The starting design is an antibody Fv that sits against a mostly helical face of a bacterial polymerase nucleotidyl transferase domain-containing protein, engaging it with both the heavy chain (HC) and the light chain (LC). All structures and binding changes described here are computational predictions, not laboratory measurements.

Target: MATISEVVRKCKAALEIYYGSQFKGLILYGSVARNQADSMSDIDLLVLLSKPFDYFSELRQVIDVLYPIQLESEQLISAKPVPPDEFESGSIQLYRNAKREGILV

Starting design: VH: QVQLVQSGAEVKKPGASVKVSCKGSGYTLTKYTLHWVRQAPGQRLEWIGEILPRLRITYYNQKFKGRVTLTVDISASTAYMELSSLRSEDTAVYYCARQTRPIFLIIEDNVWGQGTLVTVSS VL: DVVMTQSPLSLPVTPGEPASISCRSSQSMGRNKYNKKFNWYLQKPGQSPQLLIYGVSNRNSGVPDRFSGSGSGTDFTLKISRVEAEDVGVYYCMQYLYIPDTFGQGTKVEIK

Modelled complex:
Amino acid sequence: MATISEVVRKCKAALEIYYGSQFKGLILYGSVARNQADSMSDIDLLVLLSKPFDYFSELRQVIDVLYPIQLESEQLISAKPVPPDEFESGSIQLYRNAKREGILV
Amino acid sequence: QVQLVQSGAEVKKPGASVKVSCKGSGYTLTKYTLHWVRQAPGQRLEWIGEILPRLRITYYNQKFKGRVTLTVDISASTAYMELSSLRSEDTAVYYCARQTRPIFLIIEDNVWGQGTLVTVSS
Amino acid sequence: DVVMTQSPLSLPVTPGEPASISCRSSQSMGRNKYNKKFNWYLQKPGQSPQLLIYGVSNRNSGVPDRFSGSGSGTDFTLKISRVEAEDVGVYYCMQYLYIPDTFGQGTKVEIK
Repeated sequence: MATISEVVRKCKAALEIYYGSQFKGLILYGSVARNQADSMSDIDLLVLLSKPFDYFSELRQVIDVLYPIQLESEQLISAKPVPPDEFESGSIQLYRNAKREGILV
Repeated sequence: QVQLVQSGAEVKKPGASVKVSCKGSGYTLTKYTLHWVRQAPGQRLEWIGEILPRLRITYYNQKFKGRVTLTVDISASTAYMELSSLRSEDTAVYYCARQTRPIFLIIEDNVWGQGTLVTVSS
Repeated sequence: DVVMTQSPLSLPVTPGEPASISCRSSQSMGRNKYNKKFNWYLQKPGQSPQLLIYGVSNRNSGVPDRFSGSGSGTDFTLKISRVEAEDVGVYYCMQYLYIPDTFGQGTKVEIK
């Protein structure tokens, strides 16, 4: 059974391999980042990807890249792509929360 | 070995709804994505959407947004597609499929259901 | 939506001769070396579609080696080196890089 740290490291490695230079970072957020996780908590990730990309098509691609790792994990992996400039600007509440309390992996 | 068995043909009037079932066997439903595709008479294949049962995530073709709902009953190993507000243009054979998605050259079986004819007529 | 355009739409063939089907996409299908989200399907008369080629050029299990796929960017080709009677049906290209997934118009291959 993989630990949360092992799962997150595998996620980062897979995303780095698939996306190459388009990959700009991985942010862990939510209850795991706040040290408030229990055994049922999701692993919440923001995937920093440079433009251009279509959000829903890229969301599906990110999920596909991580799916072999999801199969090994007891916890659900929730990963969303976001352009770095939109993340840094804090354009929505999710990004503002992740900037405040997230962990750059 | 891996099979997808769909419910039988249906005849509906405009404005009604239809719910097509797709029962999987020989594999673990929650490990794979399931797609729905239709084919009107003499027309090309048209993607309706997909569902990821483990994550309960759905993707829909915007053409059908508001009229299609994809669901799964994991305990019954059965997926469902419901299409509402039927029109004569919805007359088609509806397929469920477990689609191959090679990631890092990983190859998985591609399996299609036998198809379900839905006829919409006055 | 990504438009997939097949040519020809009808392809009468003589058994033993080669056949070639083209598919052009309105958007590029190649983003990196690890996968290409472009497939070929065959729908034989009265049957469900079946996967023929995945990832542009990889034959699905059980597909004879007379079938080959190639292409990059927006231009893709399916070739049959020697057509057999069992190869009749409608061939579809399909992309799934962009939502919604989209299919070409189909190429009907039949014995003349």

Residues are numbered sequentially along each chain, and those without an HC or LC label belong to the target. At the start, Arg60 forms salt bridges with HC Glu50 and LC Asp101, while Asp64 pairs with HC Arg101 and LC Lys37. LC Ile99 lies against Phe56, Ser57 and Arg60. The CDR-H1 backbone hydrogen-bonds to Tyr67, and HC Phe104 and LC Tyr34 cover Ile17 and Tyr18.

Each design is built on and compared with the reference, the best design so far, which is initially the starting Fv.

## Design 1

HC R101K and HC I103Y, both in CDR-H3, leave predicted affinity about the same. HC Lys101 keeps the salt bridge to Asp64 and no longer sits near the like-charged Arg60, while HC Tyr103 contacts Tyr18 where the isoleucine met Asp64. Keeping the charge pair and trading one packing contact for another appears to be an even exchange. Neither mutation is kept.

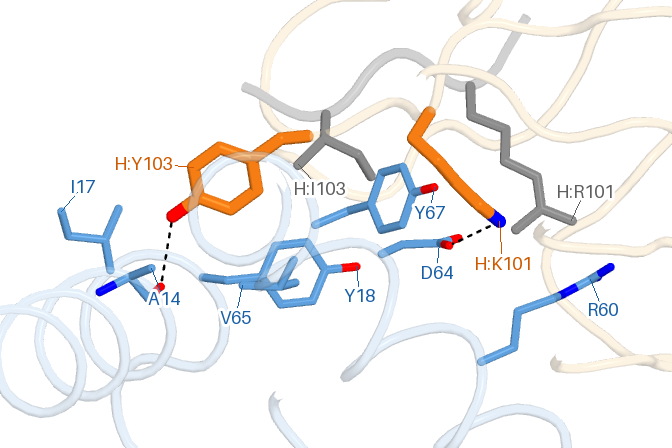
HC R101K and HC I103Y, with old side chains in gray, new ones in orange and target residues, including Tyr18, Arg60 and Asp64, in blue. Dashes in these pictures mark polar contacts in a single prediction; a bond that most other predictions lack is treated as absent in the text.

## Design 2

With HC Y32W, HC Y59N and LC Y34N, the design ranks about level with the reference. HC Trp32 in CDR-H1 rests on Tyr67, which the smaller tyrosine only grazed. In CDR-H2, HC Asn59 largely gives up the contact with Arg60, although HC Ile57 now meets Ile63. LC Asn34 in CDR-L1 stays against Tyr18 and replaces packing on Ile17 with hydrogen bonds to the backbone of both residues. Gains and losses may cancel, and the reference is unchanged.

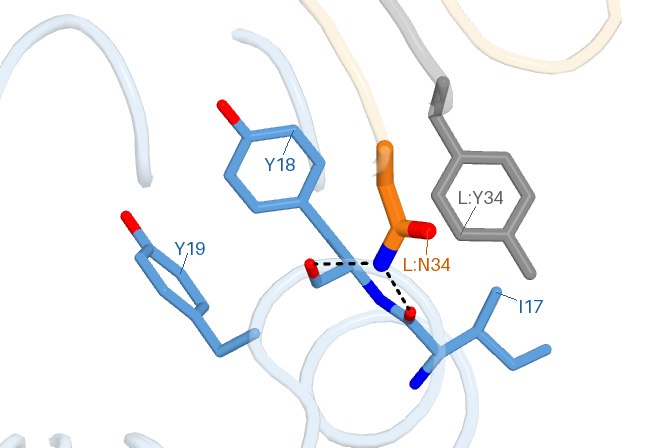
LC Y34N beside Ile17, Tyr18 and Tyr19.

## Design 3

LC Y34F and LC D101L make predicted affinity fall sharply. The complex cannot be modelled reliably, so the new contacts are unknown. Leucine cannot replace the salt bridge from LC Asp101 in CDR-L3 to Arg60, which seems a likelier cause than removing a hydroxyl from the ring over Ile17 and Tyr18. The mutations are not tested separately, and both are dropped.

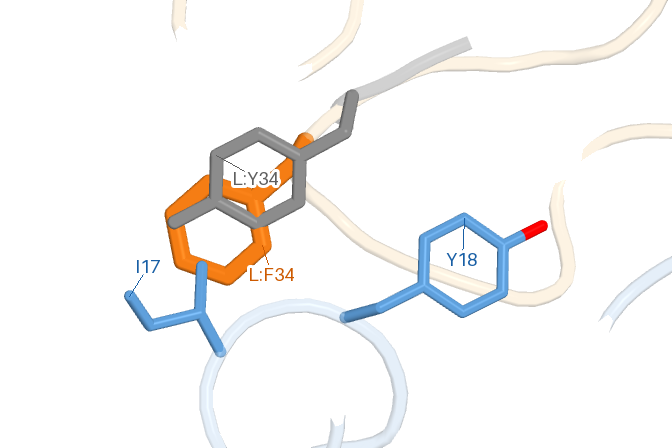
LC Y34F with Ile17 and Tyr18.

## Design 4

The CDR-H2 mutations HC E50W, HC L52V and HC R54T are together computed to be strongly unfavorable. Again, no dependable binding mode emerges. In the reference, HC Glu50 pairs with Arg60, HC Leu52 brushes Ile63 and HC Arg54 hydrogen-bonds to the Ser73 backbone. Replacing an acidic partner of Arg60 with a bulky neutral ring is a plausible cause, though the other two mutations may contribute. The reference stands.

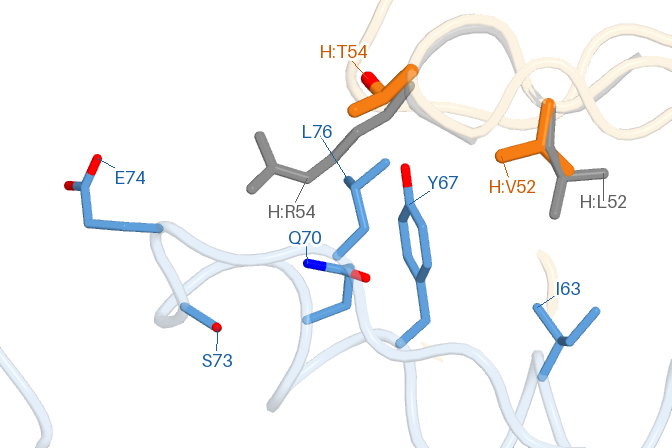
HC R54T and HC L52V, laid onto the earlier design's pose, near Ile63, Tyr67 and Ser73.

## Design 5

Combining HC L52I with HC Q99R increases predicted affinity. The β-branched HC Ile52 packs against Tyr67, whereas leucine made only marginal contact with Ile63, and HC Arg54 also settles against Tyr67. In CDR-H3, HC Arg99 replaces a glutamine with no lasting contact and brings a positive charge near Arg60, which offers no obvious benefit. Better burial of the Tyr67 ring is therefore the more plausible explanation. Both mutations enter the reference.

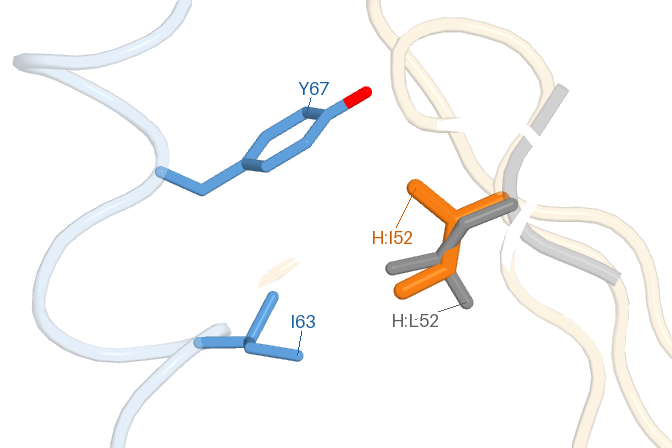
HC L52I next to Ile63 and Tyr67.

## Design 6

With HC T33P, HC R101Y and LC Y96D, predicted affinity rises. HC Pro33 in CDR-H1 contacts Tyr67, where threonine had no stable partner, and HC Tyr101 joins it there at the cost of the arginine's salt bridge to Asp64. In CDR-L3, the backbone of LC Asp96 keeps its hydrogen bond to Arg60 and adds one to Gln61.

Nearby contacts shift as well. HC Tyr32 gains Leu71 and HC Glu50 comes close to the like-charged Asp64, while HC Thr30 and HC Arg54 lose their contacts with Tyr67 and HC Leu55 leaves Gln70. Surrounding Tyr67 with rings may be worth more than the lost charge pair, but no single mutation can be credited. This design becomes the reference.

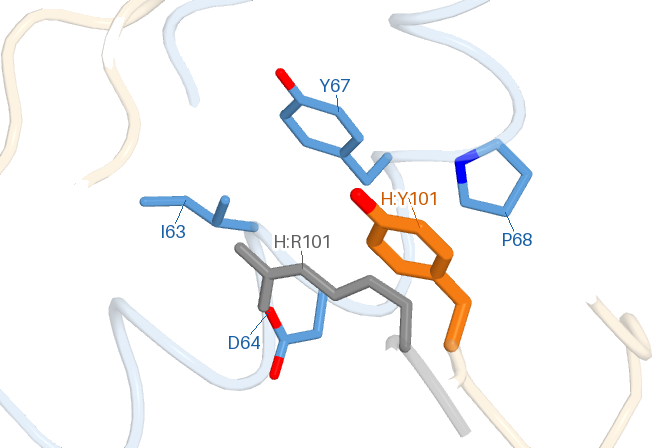
HC R101Y among Ile63, Asp64, Tyr67 and Pro68.

## Design 7

LC I99F and LC D101E, both in CDR-L3, are expected to hurt binding. LC Phe99 still touches Phe56 and Arg60 but loses the isoleucine's packing and backbone hydrogen bond with Ser57. LC Glu101 preserves the Arg60 salt bridge. Although HC Trp47 gains contact with Arg60, the hydrogen bonds from LC Asp96 to Arg60 and from LC Asn35 to Tyr18 disappear, as does the packing of LC Leu97 on Gln61. The two larger side chains may unseat the loop, and neither is retained.

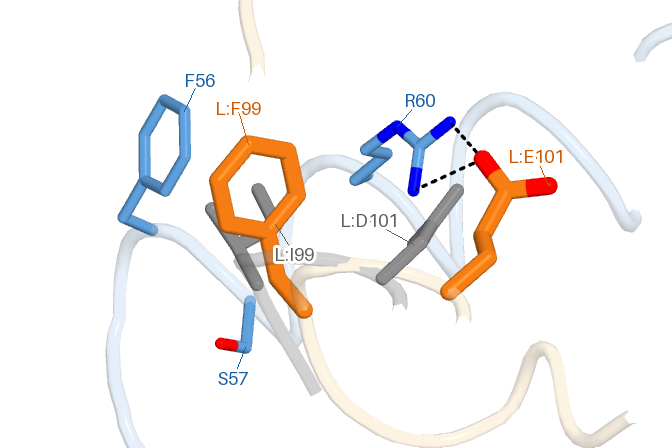
LC I99F and LC D101E facing Phe56, Ser57 and Arg60.

## Design 8

The design carrying HC L55Y and HC T58I in CDR-H2 ranks higher. HC Leu55 made only nonpolar contacts, with Ile63, Tyr67 and Leu76. The tyrosine keeps the latter two, lies against Gln70 and hydrogen-bonds to both Gln70 and the Ile77 backbone. HC Tyr59 also gains Phe56, while HC Arg54 loses its bond to Ser73.

Neither residue at HC position 58 holds a contact with the target. The gain thus probably comes from HC Tyr55, whose ring and hydroxyl suit a site that mixes nonpolar and polar groups, although an indirect effect of HC Ile58 is possible. Both are carried forward in the new reference.

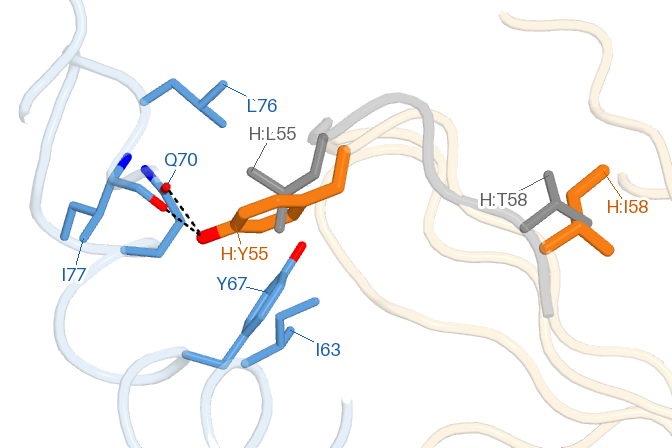
HC L55Y and HC T58I with Tyr67, Gln70, Leu76 and Ile77.

## Design 9

When HC E50W is paired with LC N35W, predicted affinity decreases greatly. HC Trp50 lies against Arg60 and Ile63 but cannot form the glutamate's salt bridge, and HC Tyr59 loses both its packing and its hydrogen bond with Arg60. LC Trp35 in CDR-L1 extends the asparagine's Tyr18 contact to Tyr19. Taken with design 4, this suggests that added bulk is a poor substitute for charge pairing at Arg60. The pair is discarded.

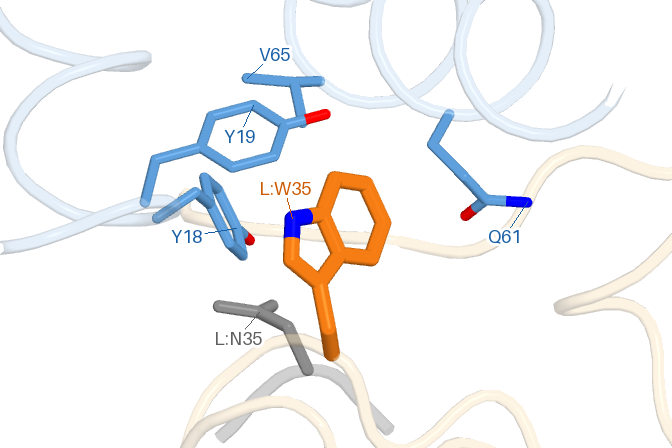
LC N35W near Tyr18 and Tyr19, with the old binder laid onto the new pose.

## Design 10

HC Y32F together with HC R99G is computed to be roughly neutral. HC Phe32 contacts Leu71 as the tyrosine did, so the hydroxyl seems dispensable. HC Gly99 removes the positive charge near Arg60 and makes no lasting contact, while HC Tyr59 gains a hydrogen bond to the Phe56 backbone. The result fits the view that HC Arg99 contributed little in design 5. The reference does not change.

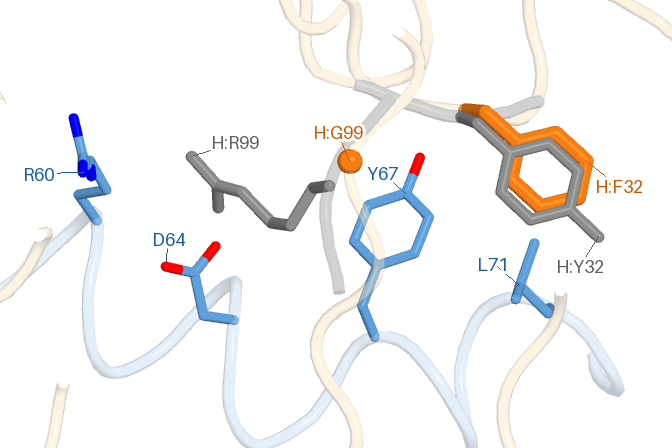
HC Y32F and HC R99G with Arg60, Asp64, Tyr67 and Leu71.

## Design 11

With HC P33S and LC D101S, the design ranks far lower. HC Ser33 loses the proline's contact with Tyr67, and LC Ser101 offers Arg60 a neutral hydrogen bond in place of a salt bridge. LC Asp96 swaps its backbone bond to Arg60 for a salt bridge, apparently without compensating, and packing on Phe56 and Val65 is reduced. Weakening at either Tyr67 or Arg60 could account for the drop. Neither mutation is kept.

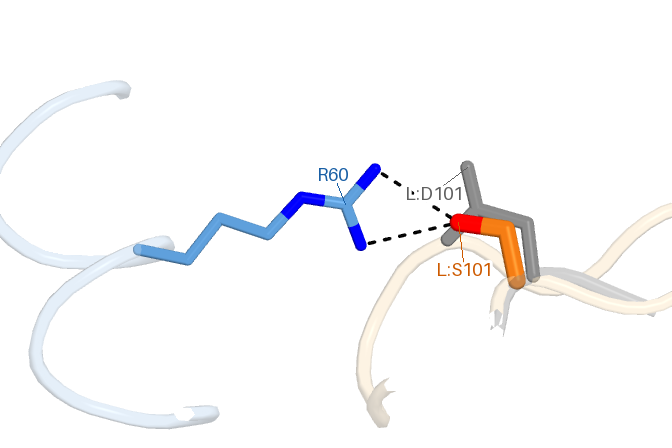
LC D101S opposite Arg60.

## Design 12

HC Y59K and HC I103F bring a steep fall in predicted affinity. In the reference, HC Tyr59 lies across Phe56 and Arg60 and hydrogen-bonds to the Arg60 backbone, whereas lysine scarcely reaches Phe56. HC Phe103 contacts Tyr18 instead of the isoleucine's partners, Val65 and Pro68. Both positions tolerated substitution in designs 1 and 2, but their contacts have since changed, so either loss may now matter. The reference is retained.

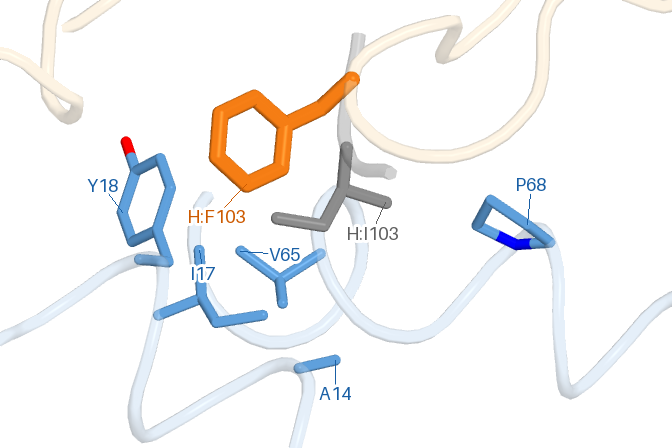
HC I103F with Tyr18, Val65 and Pro68.

## Design 13

The combination of HC Y59Q and LC L97Q is expected to hurt binding severely. HC Gln59 keeps only a glancing contact with Phe56 and none with Arg60. In CDR-L3, LC Gln97 loses the leucine's packing and backbone hydrogen bond with Gln61 and merely skims Ser57 and Arg60. LC Asp96 loses its bond to Gln61 too. The flexible polar side chains appear unable to cover this stretch of helix, and both are rejected.

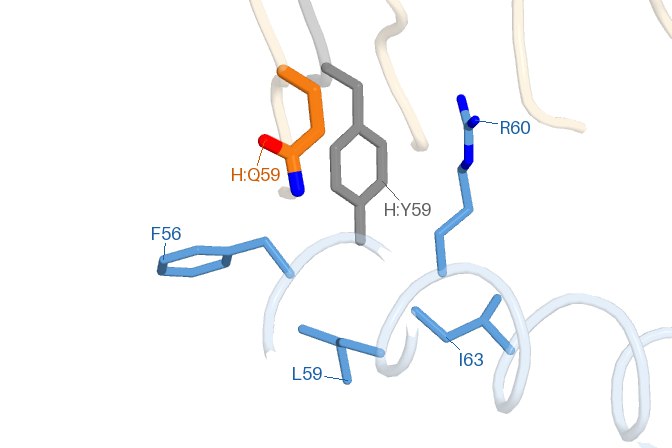
HC Y59Q beside Phe56, Leu59, Arg60 and Ile63.

## Design 14

HC Y59K with LC D96G is computed to be highly unfavorable. HC Lys59 again gives up the tyrosine's hold on Phe56 and Arg60. LC Gly96 keeps the backbone bond to Arg60 but not that to Gln61, LC Leu97 also detaches from Gln61, and LC Lys37 approaches the like-charged Arg60. Removal of HC Tyr59 is common to designs 12 to 14, which implicates it without isolating it. The reference stays.

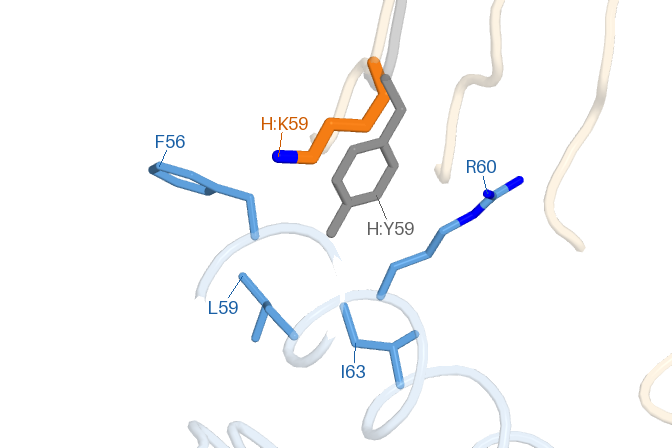
HC Y59K with Phe56, Leu59, Arg60 and Ile63.

## Design 15

After HC F104E and LC L97T, predicted affinity is essentially unchanged. HC Glu104 in CDR-H3 abandons the phenylalanine's contacts with Ala14 and Ile17, suggesting that this patch contributes little. LC Thr97 no longer packs against Gln61 but, unlike the glutamine in design 13, keeps the backbone hydrogen bond, which may be the more useful interaction. The mutations are not adopted.

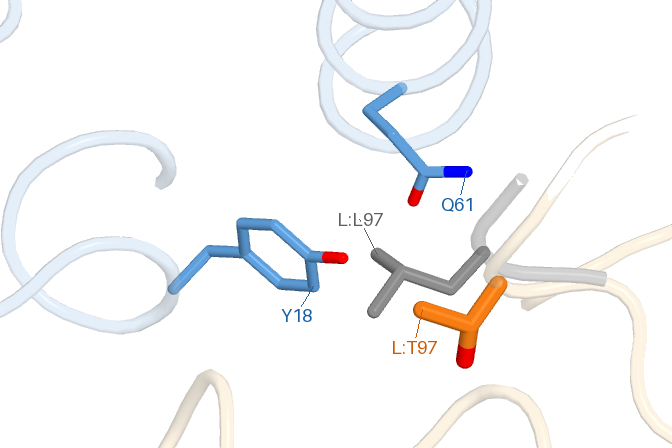
LC L97T near Tyr18 and Gln61.

## Design 16

The reversion LC D96Y, combined with LC I99W, ranks about the same as the reference. LC Tyr96 loses the backbone bonds to Arg60 and Gln61. LC Trp99 covers Phe56 and Ser57 but lacks the isoleucine's Arg60 contact and its bond to Ser57, and LC Leu97 no longer packs against Gln61. New contacts may offset these losses: HC Trp47 meets Arg60, HC Tyr59 bonds to the Phe56 backbone and LC Lys37 bonds to Gln61. Neither mutation is carried forward.

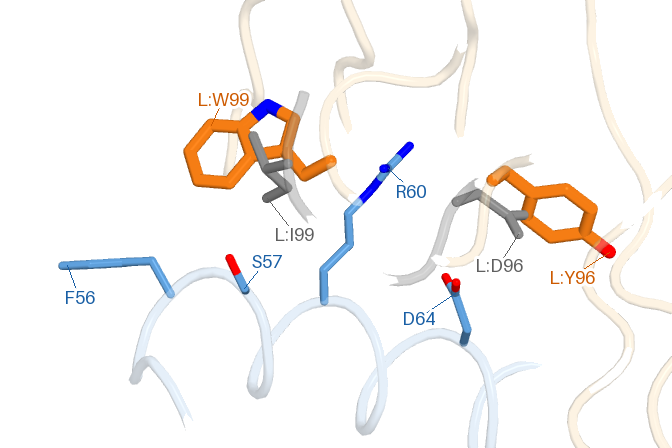
LC I99W and LC D96Y with Phe56, Ser57, Arg60 and Asp64.

## Final design and target preferences

Design 8 is the best overall and ranks far higher than the start, with a confidently predicted interface. It carries HC T33P, L52I, L55Y, T58I, Q99R and R101Y, together with LC Y96D.

Final design: VH: QVQLVQSGAEVKKPGASVKVSCKGSGYTLTKYPLHWVRQAPGQRLEWIGEIIPRYRIIYYNQKFKGRVTLTVDISASTAYMELSSLRSEDTAVYYCARRTYPIFLIIEDNVWGQGTLVTVSS VL: DVVMTQSPLSLPVTPGEPASISCRSSQSMGRNKYNKKFNWYLQKPGQSPQLLIYGVSNRNSGVPDRFSGSGSGTDFTLKISRVEAEDVGVYYCMQDLYIPDTFGQGTKVEIK

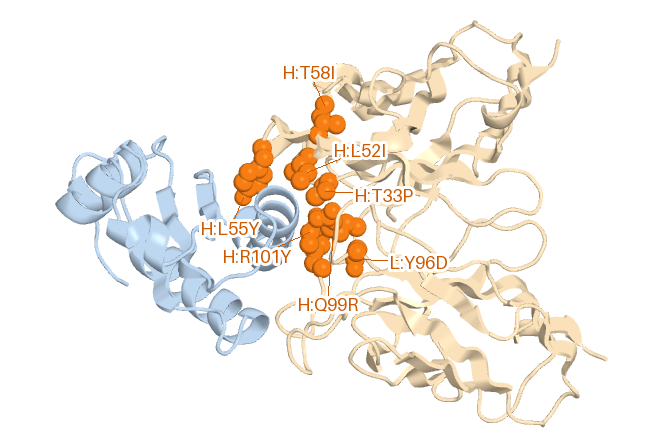
The whole final complex, with the target in pale blue, the binder in pale orange and side chains that differ from the start as orange spheres.

The predictions favor a binder that holds two sites, centered on Arg60 and Tyr67. At Arg60 they favor acidic partners, HC Glu50 and LC Asp101, alongside HC Tyr59, which provides both a ring against Phe56 and Arg60 and a hydrogen bond to the target backbone. CDR-L3 supports this site through backbone hydrogen bonds and a nonpolar side chain at LC position 99, while LC Lys37 pairs with the nearby Asp64.

Around Tyr67 they favor close packing by rings, supplied by HC Pro33, HC Tyr101 and HC Tyr55, the last of which also hydrogen-bonds to Gln70 and Ile77. The Ala14 and Ile17 patch appears less demanding, as do HC positions 32 and 99. Because mutations always come in groups, these assignments remain inferences.

The predictions argue against neutral replacements for the acids facing Arg60, against swapping a well-seated HC Tyr59 for a flexible polar residue, and against changes that strip packing from Tyr67 or loosen the CDR-L3 backbone without supplying other contacts.